A Helical Minibinder for a Nucleotidyltransferase Family Protein

The surface covered by this binder consists of a helix near the C-terminus of the target and a loop from much earlier in the chain. The helix offers small and hydrophobic residues alongside basic ones, and the loop offers polar side chains and exposed backbone. The target is a nucleotidyltransferase family protein from Alphaproteobacteria, possibly a single domain of it, and the binder is a 74-residue miniprotein. Every structure and every effect on binding described here comes from computation, not experiment.

Target sequence: MMITNEPLIRSFLMLSDALVATSDDWWVIGSAAVALHGGQVGHLKDIDVLMSARDADALIKQVGATRGEPDRSEQFRSQVFGVWNAPPVPVEVFGGFRLATDDGWKDVAFSSREAVKIGAATLFIPSKSDLIAVLHTFGRPKDLGRAALLVG

Starting binder: SPISFKELEDIILYKILKYFKEKKPSKEDKKDFEIIFNAFDEAEDKFSNDEEAIEYFYKRLKENGVDIKKYLTN

In silico complex, binder last:
Amino acid sequence: MMITNEPLIRSFLMLSDALVATSDDWWVIGSAAVALHGGQVGHLKDIDVLMSARDADALIKQVGATRGEPDRSEQFRSQVFGVWNAPPVPVEVFGGFRLATDDGWKDVAFSSREAVKIGAATLFIPSKSDLIAVLHTFGRPKDLGRAALLVG
Amino acid sequence: SPISFKELEDIILYKILKYFKEKKPSKEDKKDFEIIFNAFDEAEDKFSNDEEAIEYFYKRLKENGVDIKKYLTN
């Protein structure tokens, strides 16, 4: 893993520390997960974290994150949404996350969870194949581009 | 009528991905794609004005020696 961006590393450390007491599995997803798999991504505007609704609610309270209304798009929904701006790279928290599919709305459930060490931080991401699959489910040109970066 | 930066990004990404689907991309093609994708992200992050973002995008491609026309002639 070749992540050397100090604001990003510090943000991962803060995230890892805040999530030590979660009840359920969690994952970094989106462009940050692509980067953690060794993909070459540009600027990371935020770190997207998928977690259970109960853990997201607890995290928002624990760190004083800004609770927002979950975005209701044609492609995804969540039960809980929050933005944690204290890290240099903000963390977006998605609790109870669902994706639109040809078969209707589906809970995001990864069968995989890979640990990645960044300094003292331990972060969890889906496998490459699970991450590629969810990006194809999103299906926007940019999501397909992210998936292509992973195939490498 | 003028195209937005988002519309340009979607069109270019669609054409490159179609190029890759129709032709097995070389190592150089994959490196070009990384540069192109990152240039889109950089431009989007730095500029809210479409003309400035488009200008920045093409400048970054030129600086990195990427000829995007190769991928757009399908």
């Amino acid at each position: 893993m070749m992540i050397t961006n100090e604001p990003l590393i510090r943000s991962f450390l803060m995230l890892s520390d805040a999530l030590v007491a979660t009840s359920d599995d969690w994952w970094v997803i989106g462009s940050a997960a692509v980067a953690l798999h060794g993909g070459q991504v540009g600027h990371l505007k935020d770190i997207d974290v998928l977690m259970s609704a109960r853990d997201a609610d607890a995290l928002i309270k624990q760190v004083g994150a800004t609770r927002g209304e979950p975005d209701r798009s044609e492609q995804f929904r969540s039960q809980v949404f929050g933005v944690w701006n204290a890290p240099p790279v903000p963390v977006e928290v998605f609790g109870g996350f669902r994706l639109a599919t040809d078969d209707g709305w589906k809970d995001v459930a990864f069968s995989s969870r890979e640990a990645v060490k960044i300094g003292a931080a331990t972060l969890f991401i889906p496998s490459k194949s699970d991450l590629i699959a969810v990006l194809h489910t999103f299906g926007r040109p940019k999501d397909l581009g992210r998936a292509a970066l992973l195939v490498g | 009528s003028p195209i937005s930066f988002k519309e340009l990004e979607d069109i270019i990404l669609y054409k490159i991905l179609k190029y890759f689907k129709e032709k097995k991309p070389s190592k150089e093609d994959k490196k070009d794609f990384e540069i192109i994708f990152n240039a889109f992200d950089e431009a989007e992050d730095k500029f809210s004005n479409d003309e400035e973002a488009i200008e920045y995008f093409y400048k970054r491609l030129k600086e990195n020696g990427v000829d995007i026309k190769k991928y757009l002639t399908n």

The binder's first helix lays E9, D10, L13 and L17 along the target's P141, K142 and L144. Its second helix sets F33 and F37 against the target helix around G145 and L149, then runs past the target loop from Q40 to K45. Each round makes one or two swaps in the parent sequence, meaning the best design so far, and is judged against it.

The first round pairs E34S with N38G, and from what the model says, the pair likely enhances binding. The binder's E34 lies against the target's Q40 and L149, whereas serine gives up L149 and hydrogen bonds to the backbone of Q40. The binder's N38 touches the target's V41 and G42 and bonds to the G42 backbone, whereas glycine only grazes G42. Smaller residues may let the helix settle more comfortably against the loop, though neither swap can be credited alone. Both enter the parent sequence.

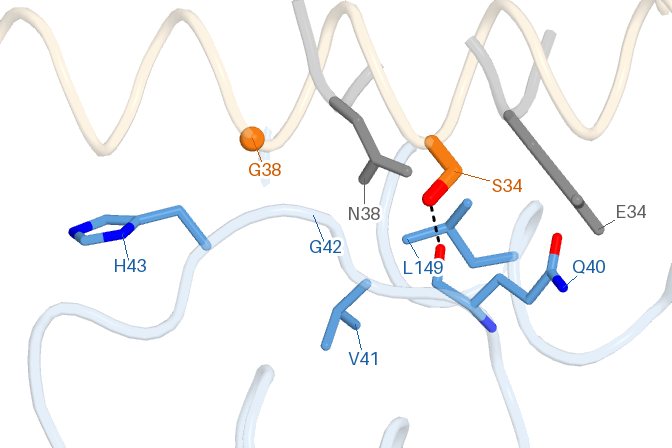
E34S and N38G beside the target's Q40, V41, G42 and L149, with old side chains in gray, new ones in orange and target residues in blue. Throughout, dashed lines are the polar contacts of just the one model drawn; the text counts only contacts that most of the models share.

With D41E and E42N assessed together, the binder is predicted to fall far short of the parent sequence. At binder position 41, the longer glutamate keeps the salt bridge to the target's K142 and adds one to R146. At position 42, a faint touch on the target's H43 becomes a hydrogen bond to its backbone. These apparent gains do not explain the loss, and the pair is dropped.

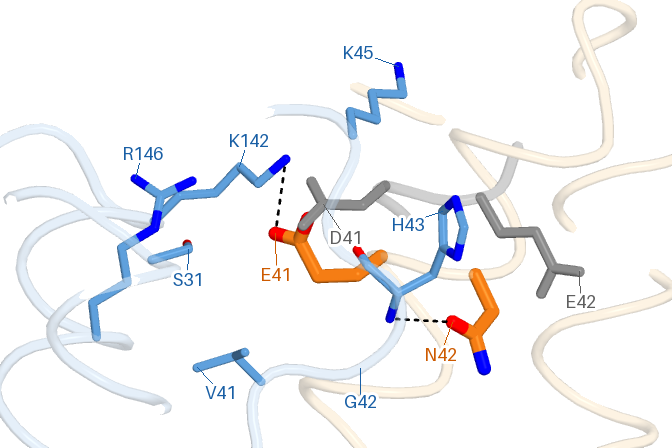
D41E and E42N near the target's H43, K142 and R146.

Consider Y14L, which tends to improve binding in the model. The binder's Y14 has no lasting contact with the target, but leucine rests against the target's P141. A proline ring presents a small nonpolar face, and a compact aliphatic side chain plausibly fits it better than a long phenol does. L14 is carried forward.

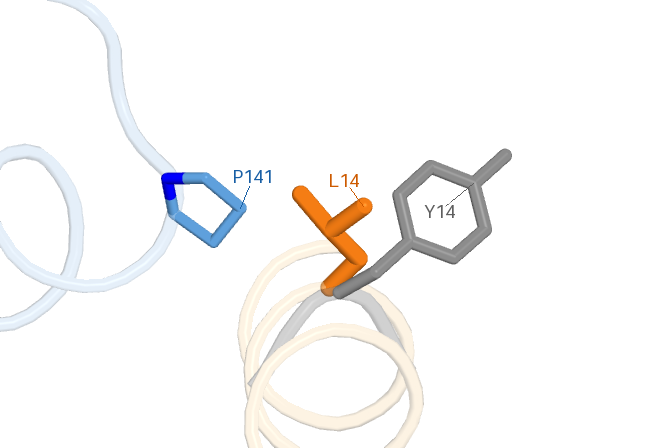
Y14L next to the target's P141.

By the model's account, F37L likely weakens binding a great deal. The binder's F37 spreads across the target's K142, G145, R146 and L149, while leucine reaches only L149, and the binder's L17 also loses touch with G145. Because glycine has no side chain, it leaves a shallow hollow on a helix. A flat ring can cover that hollow and the long side chains around it, which leucine seems too small to do. F37 stays.

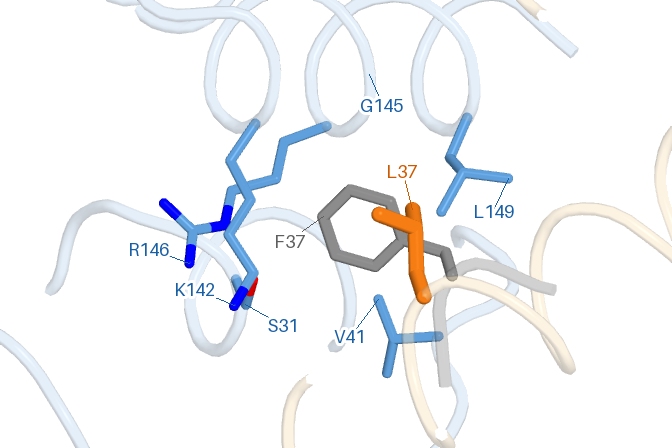
F37L among the target's K142, G145, R146 and L149.

Assessed with E42D alone, the binder underperforms the parent sequence in the prediction. Glutamate lies against the target's H43, and the shorter aspartate hydrogen bonds to that residue's backbone instead. Meanwhile the binder's S34 loses its bond to the target's Q40, and the binder's D41 comes away from H43. The charge is unchanged, so length appears to matter, perhaps because a short side chain reaches the backbone only by disturbing the fit along the loop. E42 is retained.

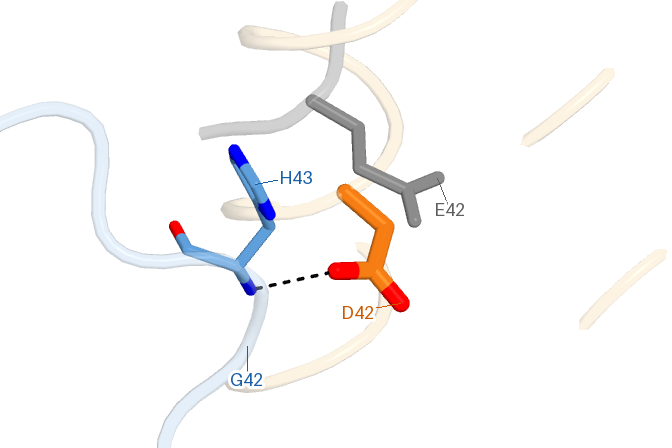
E42D beside the target's G42 and H43.

Take E9D with L17I, a pair that tends to worsen predicted binding sharply. Aspartate keeps the salt bridge from binder position 9 to the target's K142, but no longer lies along the lysine. Isoleucine meets the target's L144 and G145 just as leucine does, and farther off the binder's D45 loses a hydrogen bond to the target's H43. Either the shorter acid or the branch close to the helix backbone could be responsible. Neither swap is kept.

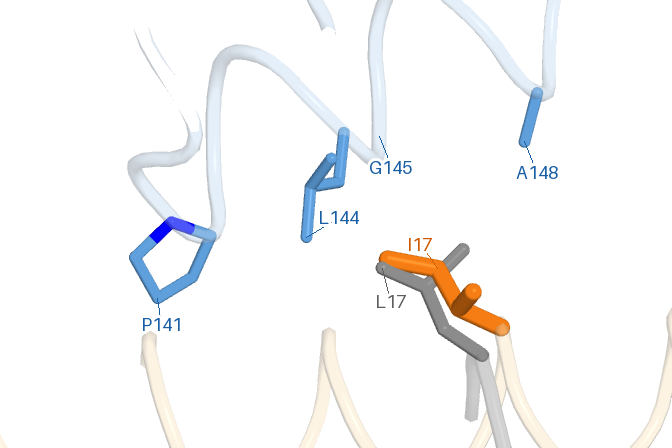
L17I near the target's L144 and G145.

The next round combines L17Y and D45A, which the model suggests greatly diminish binding. Tyrosine at binder position 17 reaches a hydrogen bond with the target's H136 and still touches L144, but leaves G145. Alanine at position 45 forfeits the aspartate's bond to the target's H43 and only brushes K45. The cost may lie in a ring too large for its site, in the loss of an acid beside a basic loop, or in both. The parent sequence is unchanged.

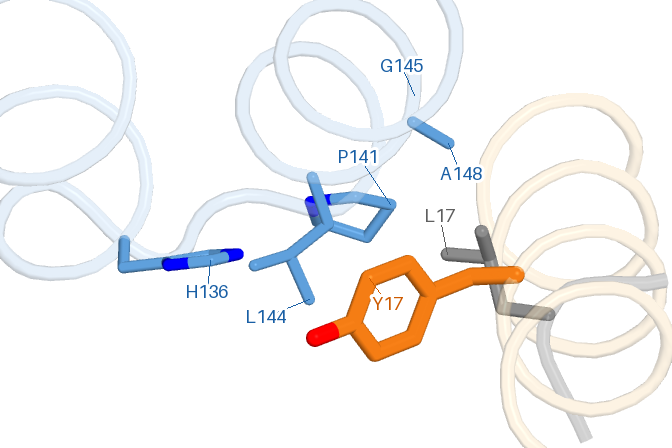
L17Y with the target's H136, L144 and G145.

When D41E is assessed by itself, the binder is predicted to outperform the parent sequence. Both acids touch the target's H43 and form a salt bridge with K142, so the contacts alone do not account for the gain. The extra methylene may let the side chain reach its partners with less strain. The result also suggests that the earlier loss with D41E and E42N came from the asparagine or from the combination, although that parent still had Y14. E41 joins the parent sequence.

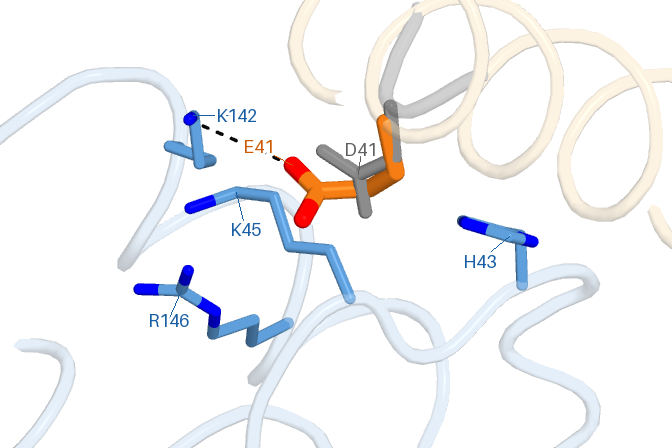
D41E near the target's H43 and K142.

Consider L13W, which tends to make modelled binding much worse. Tryptophan contacts the same target residues as leucine, P141 and K142, but its neighbors on the binder lose ground: E9 gives up its salt bridge to K142, and L17 no longer meets G145. The bulky indole probably props the first helix away from the target. L13 remains.

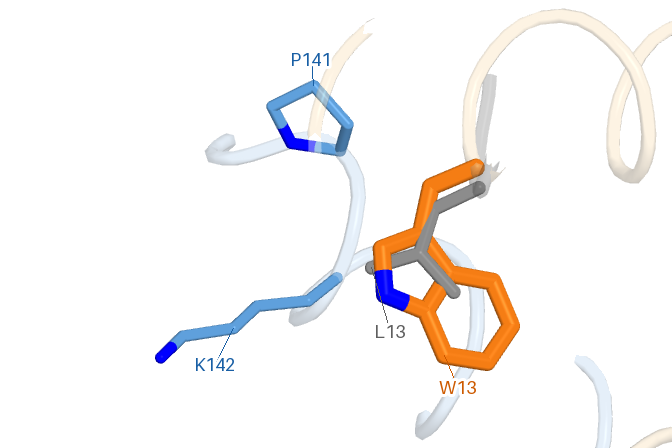
L13W against the target's P141 and K142.

From what the model says, L13F together with L14V likely reduces binding severely. Phenylalanine still meets the target's P141 and K142, and valine still meets P141. On the binder's second helix, E44 gains contact with the target's K45 while F37 loses G145, which hints at a shift in how the binder sits. A second aromatic faring poorly at position 13 fits the idea of limited room, but valine is shorter than leucine, is less suited to a helix and may share the blame. Both leucines stay.

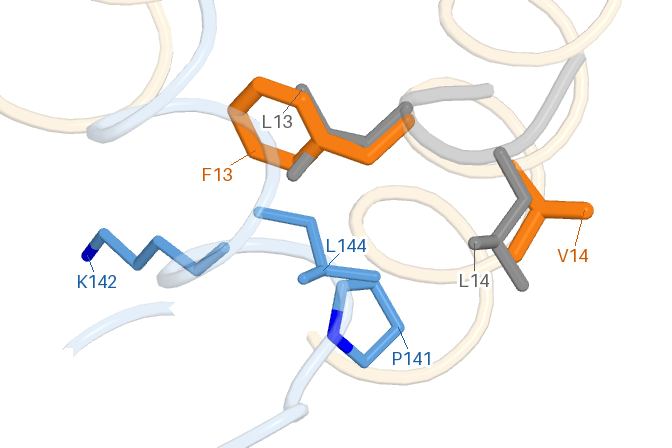
L13F and L14V near the target's P141 and K142.

Assessed with E41Y, the binder trails the parent sequence by a wide predicted margin. Tyrosine trades the salt bridge with the target's K142 for simple contact, stays against H43 and hydrogen bonds to the target's S31 and R146. The binder's D45 also comes to rest on H43. Despite these additions, a large rigid ring may be a poor match for a polar gap that a slender side chain enters easily. E41 is kept.

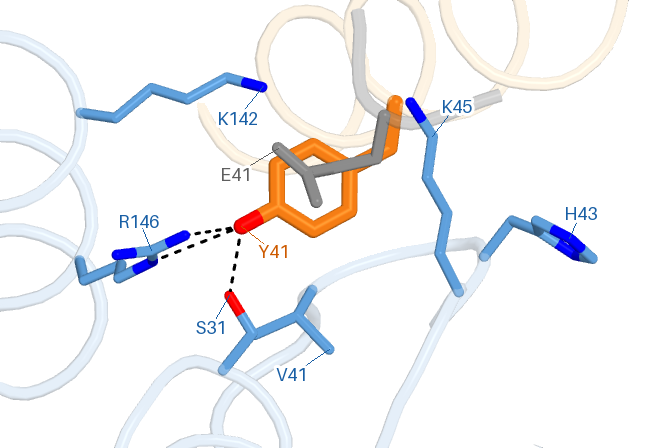
E41Y among the target's S31, H43, K142 and R146.

Now take S34Q with G38D, which tends to worsen computed binding greatly. Glutamine keeps the bond to the backbone of the target's Q40 and regains L149, while aspartate bonds to the backbone of the target's G42. The binder's E41 adds a salt bridge to the target's R146, and the binder's D45 settles against H43. The richer contacts do not explain the outcome. Read with the first round, however, it suggests that at least one of these two positions needs to be small. S34 and G38 remain.

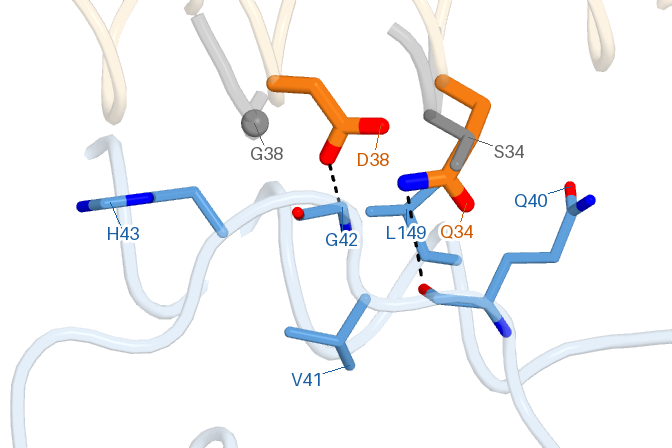
S34Q and G38D along the target's Q40, G42 and L149.

The model indicates that E41R likely impairs binding heavily. The binder's glutamate sits by the target's H43 and pairs with K142, but with arginine the prediction yields no reliable placement, so no new contacts can be described. A long, positive side chain would presumably be unwelcome among the target's K45, K142 and R146. The swap is discarded.

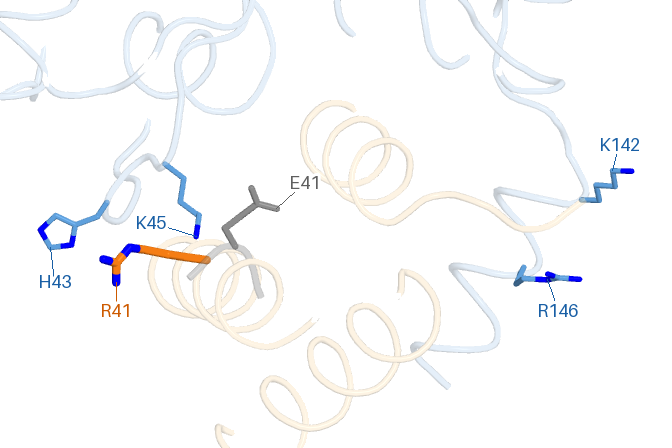
E41R with the target's H43, K45, K142 and R146.

Assessed with D10K, the binder is expected to underperform the parent sequence. Aspartate and lysine both touch the target's P141, so the contacts offer no explanation. One possibility is that a positive charge is disfavored so close to the target's K142, even without touching it. D10 stays.

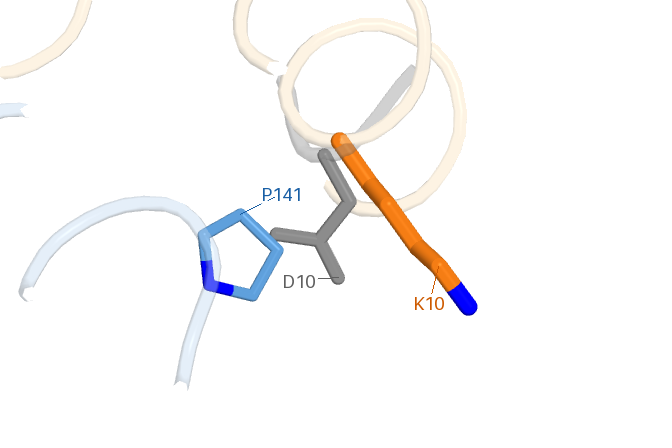
D10K beside the target's P141.

Consider E41Q, which tends to leave predicted binding about where it is. Glutamine stays against the target's H43 but lacks the salt bridge to K142, and the binder's E9 loses its own bridge to that lysine. A negative charge at position 41 therefore seems dispensable. What glutamine shares with glutamate, and aspartate, tyrosine and arginine do not, is its length and shape. With no clear gain, the parent sequence keeps E41.

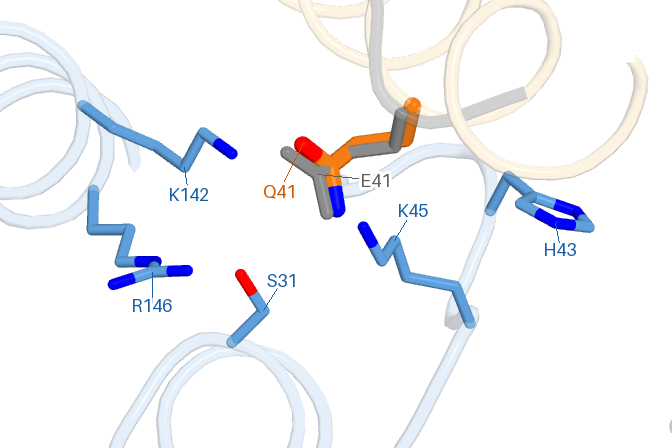
E41Q near the target's H43 and K142.

According to the model, F37Y likely diminishes binding. Tyrosine still covers the target's G145, R146 and L149, and it hydrogen bonds to R146 and to the backbone of K142, in place of the phenylalanine's nonpolar contact with that lysine. Elsewhere on the binder, K30 gains contact with the target's G152 and E9 loses its bridge to K142. Keeping the ring may be why this costs less than leucine does, but the new bonds apparently do not repay the price of accommodating a hydroxyl. F37 is retained.

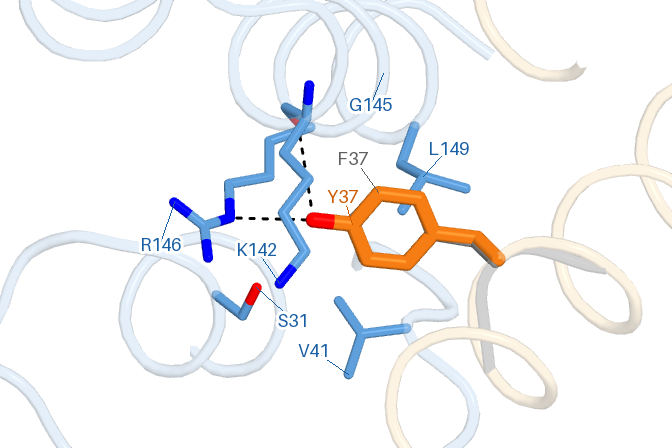
F37Y among the target's K142, G145, R146 and L149.

With L17W assessed alone, the binder is predicted to perform far below the parent sequence. Tryptophan keeps the target's L144 and extends to H136 and A148, but like tyrosine it loses G145. The large ring seems to spread over the surroundings instead of nestling against the target helix as leucine does. L17 stays.

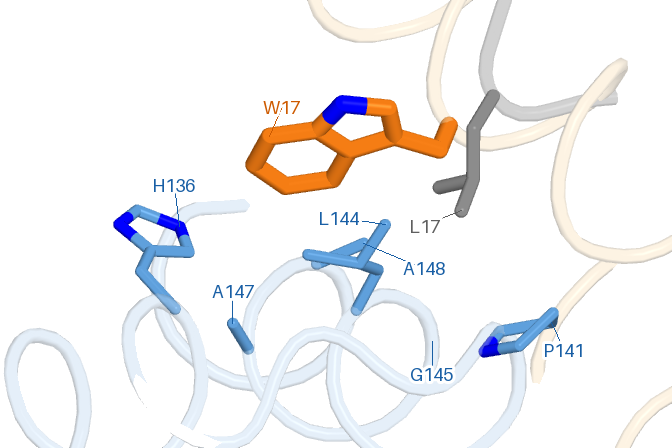
L17W with the target's H136, L144, G145 and A148.

The best design overall carries Y14L, E34S, N38G and D41E. It is predicted to bind far better than the starting binder, and its interface is modelled with confidence.

Final binder: SPISFKELEDIILLKILKYFKEKKPSKEDKKDFSIIFGAFEEAEDKFSNDEEAIEYFYKRLKENGVDIKKYLTN

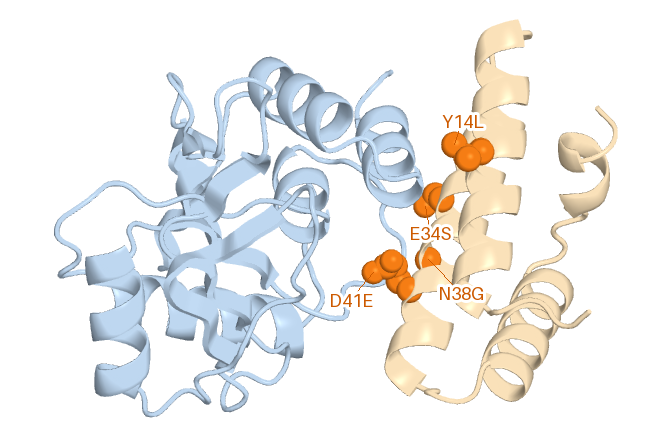
The whole final complex, with the target in pale blue, the binder in pale orange and the side chains that differ from the start as orange spheres.

For this target, the predictions favor a close nonpolar fit along the helix from P141 to L149. The binder's F37 covers the target's G145 and its neighbors, with F33 alongside, and a plain phenyl ring serves better there than leucine or tyrosine. Leucines at binder positions 13, 14 and 17 cover the target's P141 through G145. Aromatic bulk is best avoided at these three positions, with the clearest evidence coming from tryptophan at 13 and 17 and tyrosine at 14.

Along the target loop, the predictions favor small residues at binder positions 34 and 38, tested only as a pair, and glutamate over aspartate at 42. Position 41 does best with a medium-length polar side chain, either glutamate or glutamine, and poorly with tyrosine or arginine. The binder's E9, E44 and D45 complement the target's K142, H43 and K45, though none is tested alone, and positive charge is disfavored at 10 as well as 41. Extra hydrogen bonds and salt bridges are no guarantee of better predicted binding here, where a side chain of the appropriate size appears to count for more.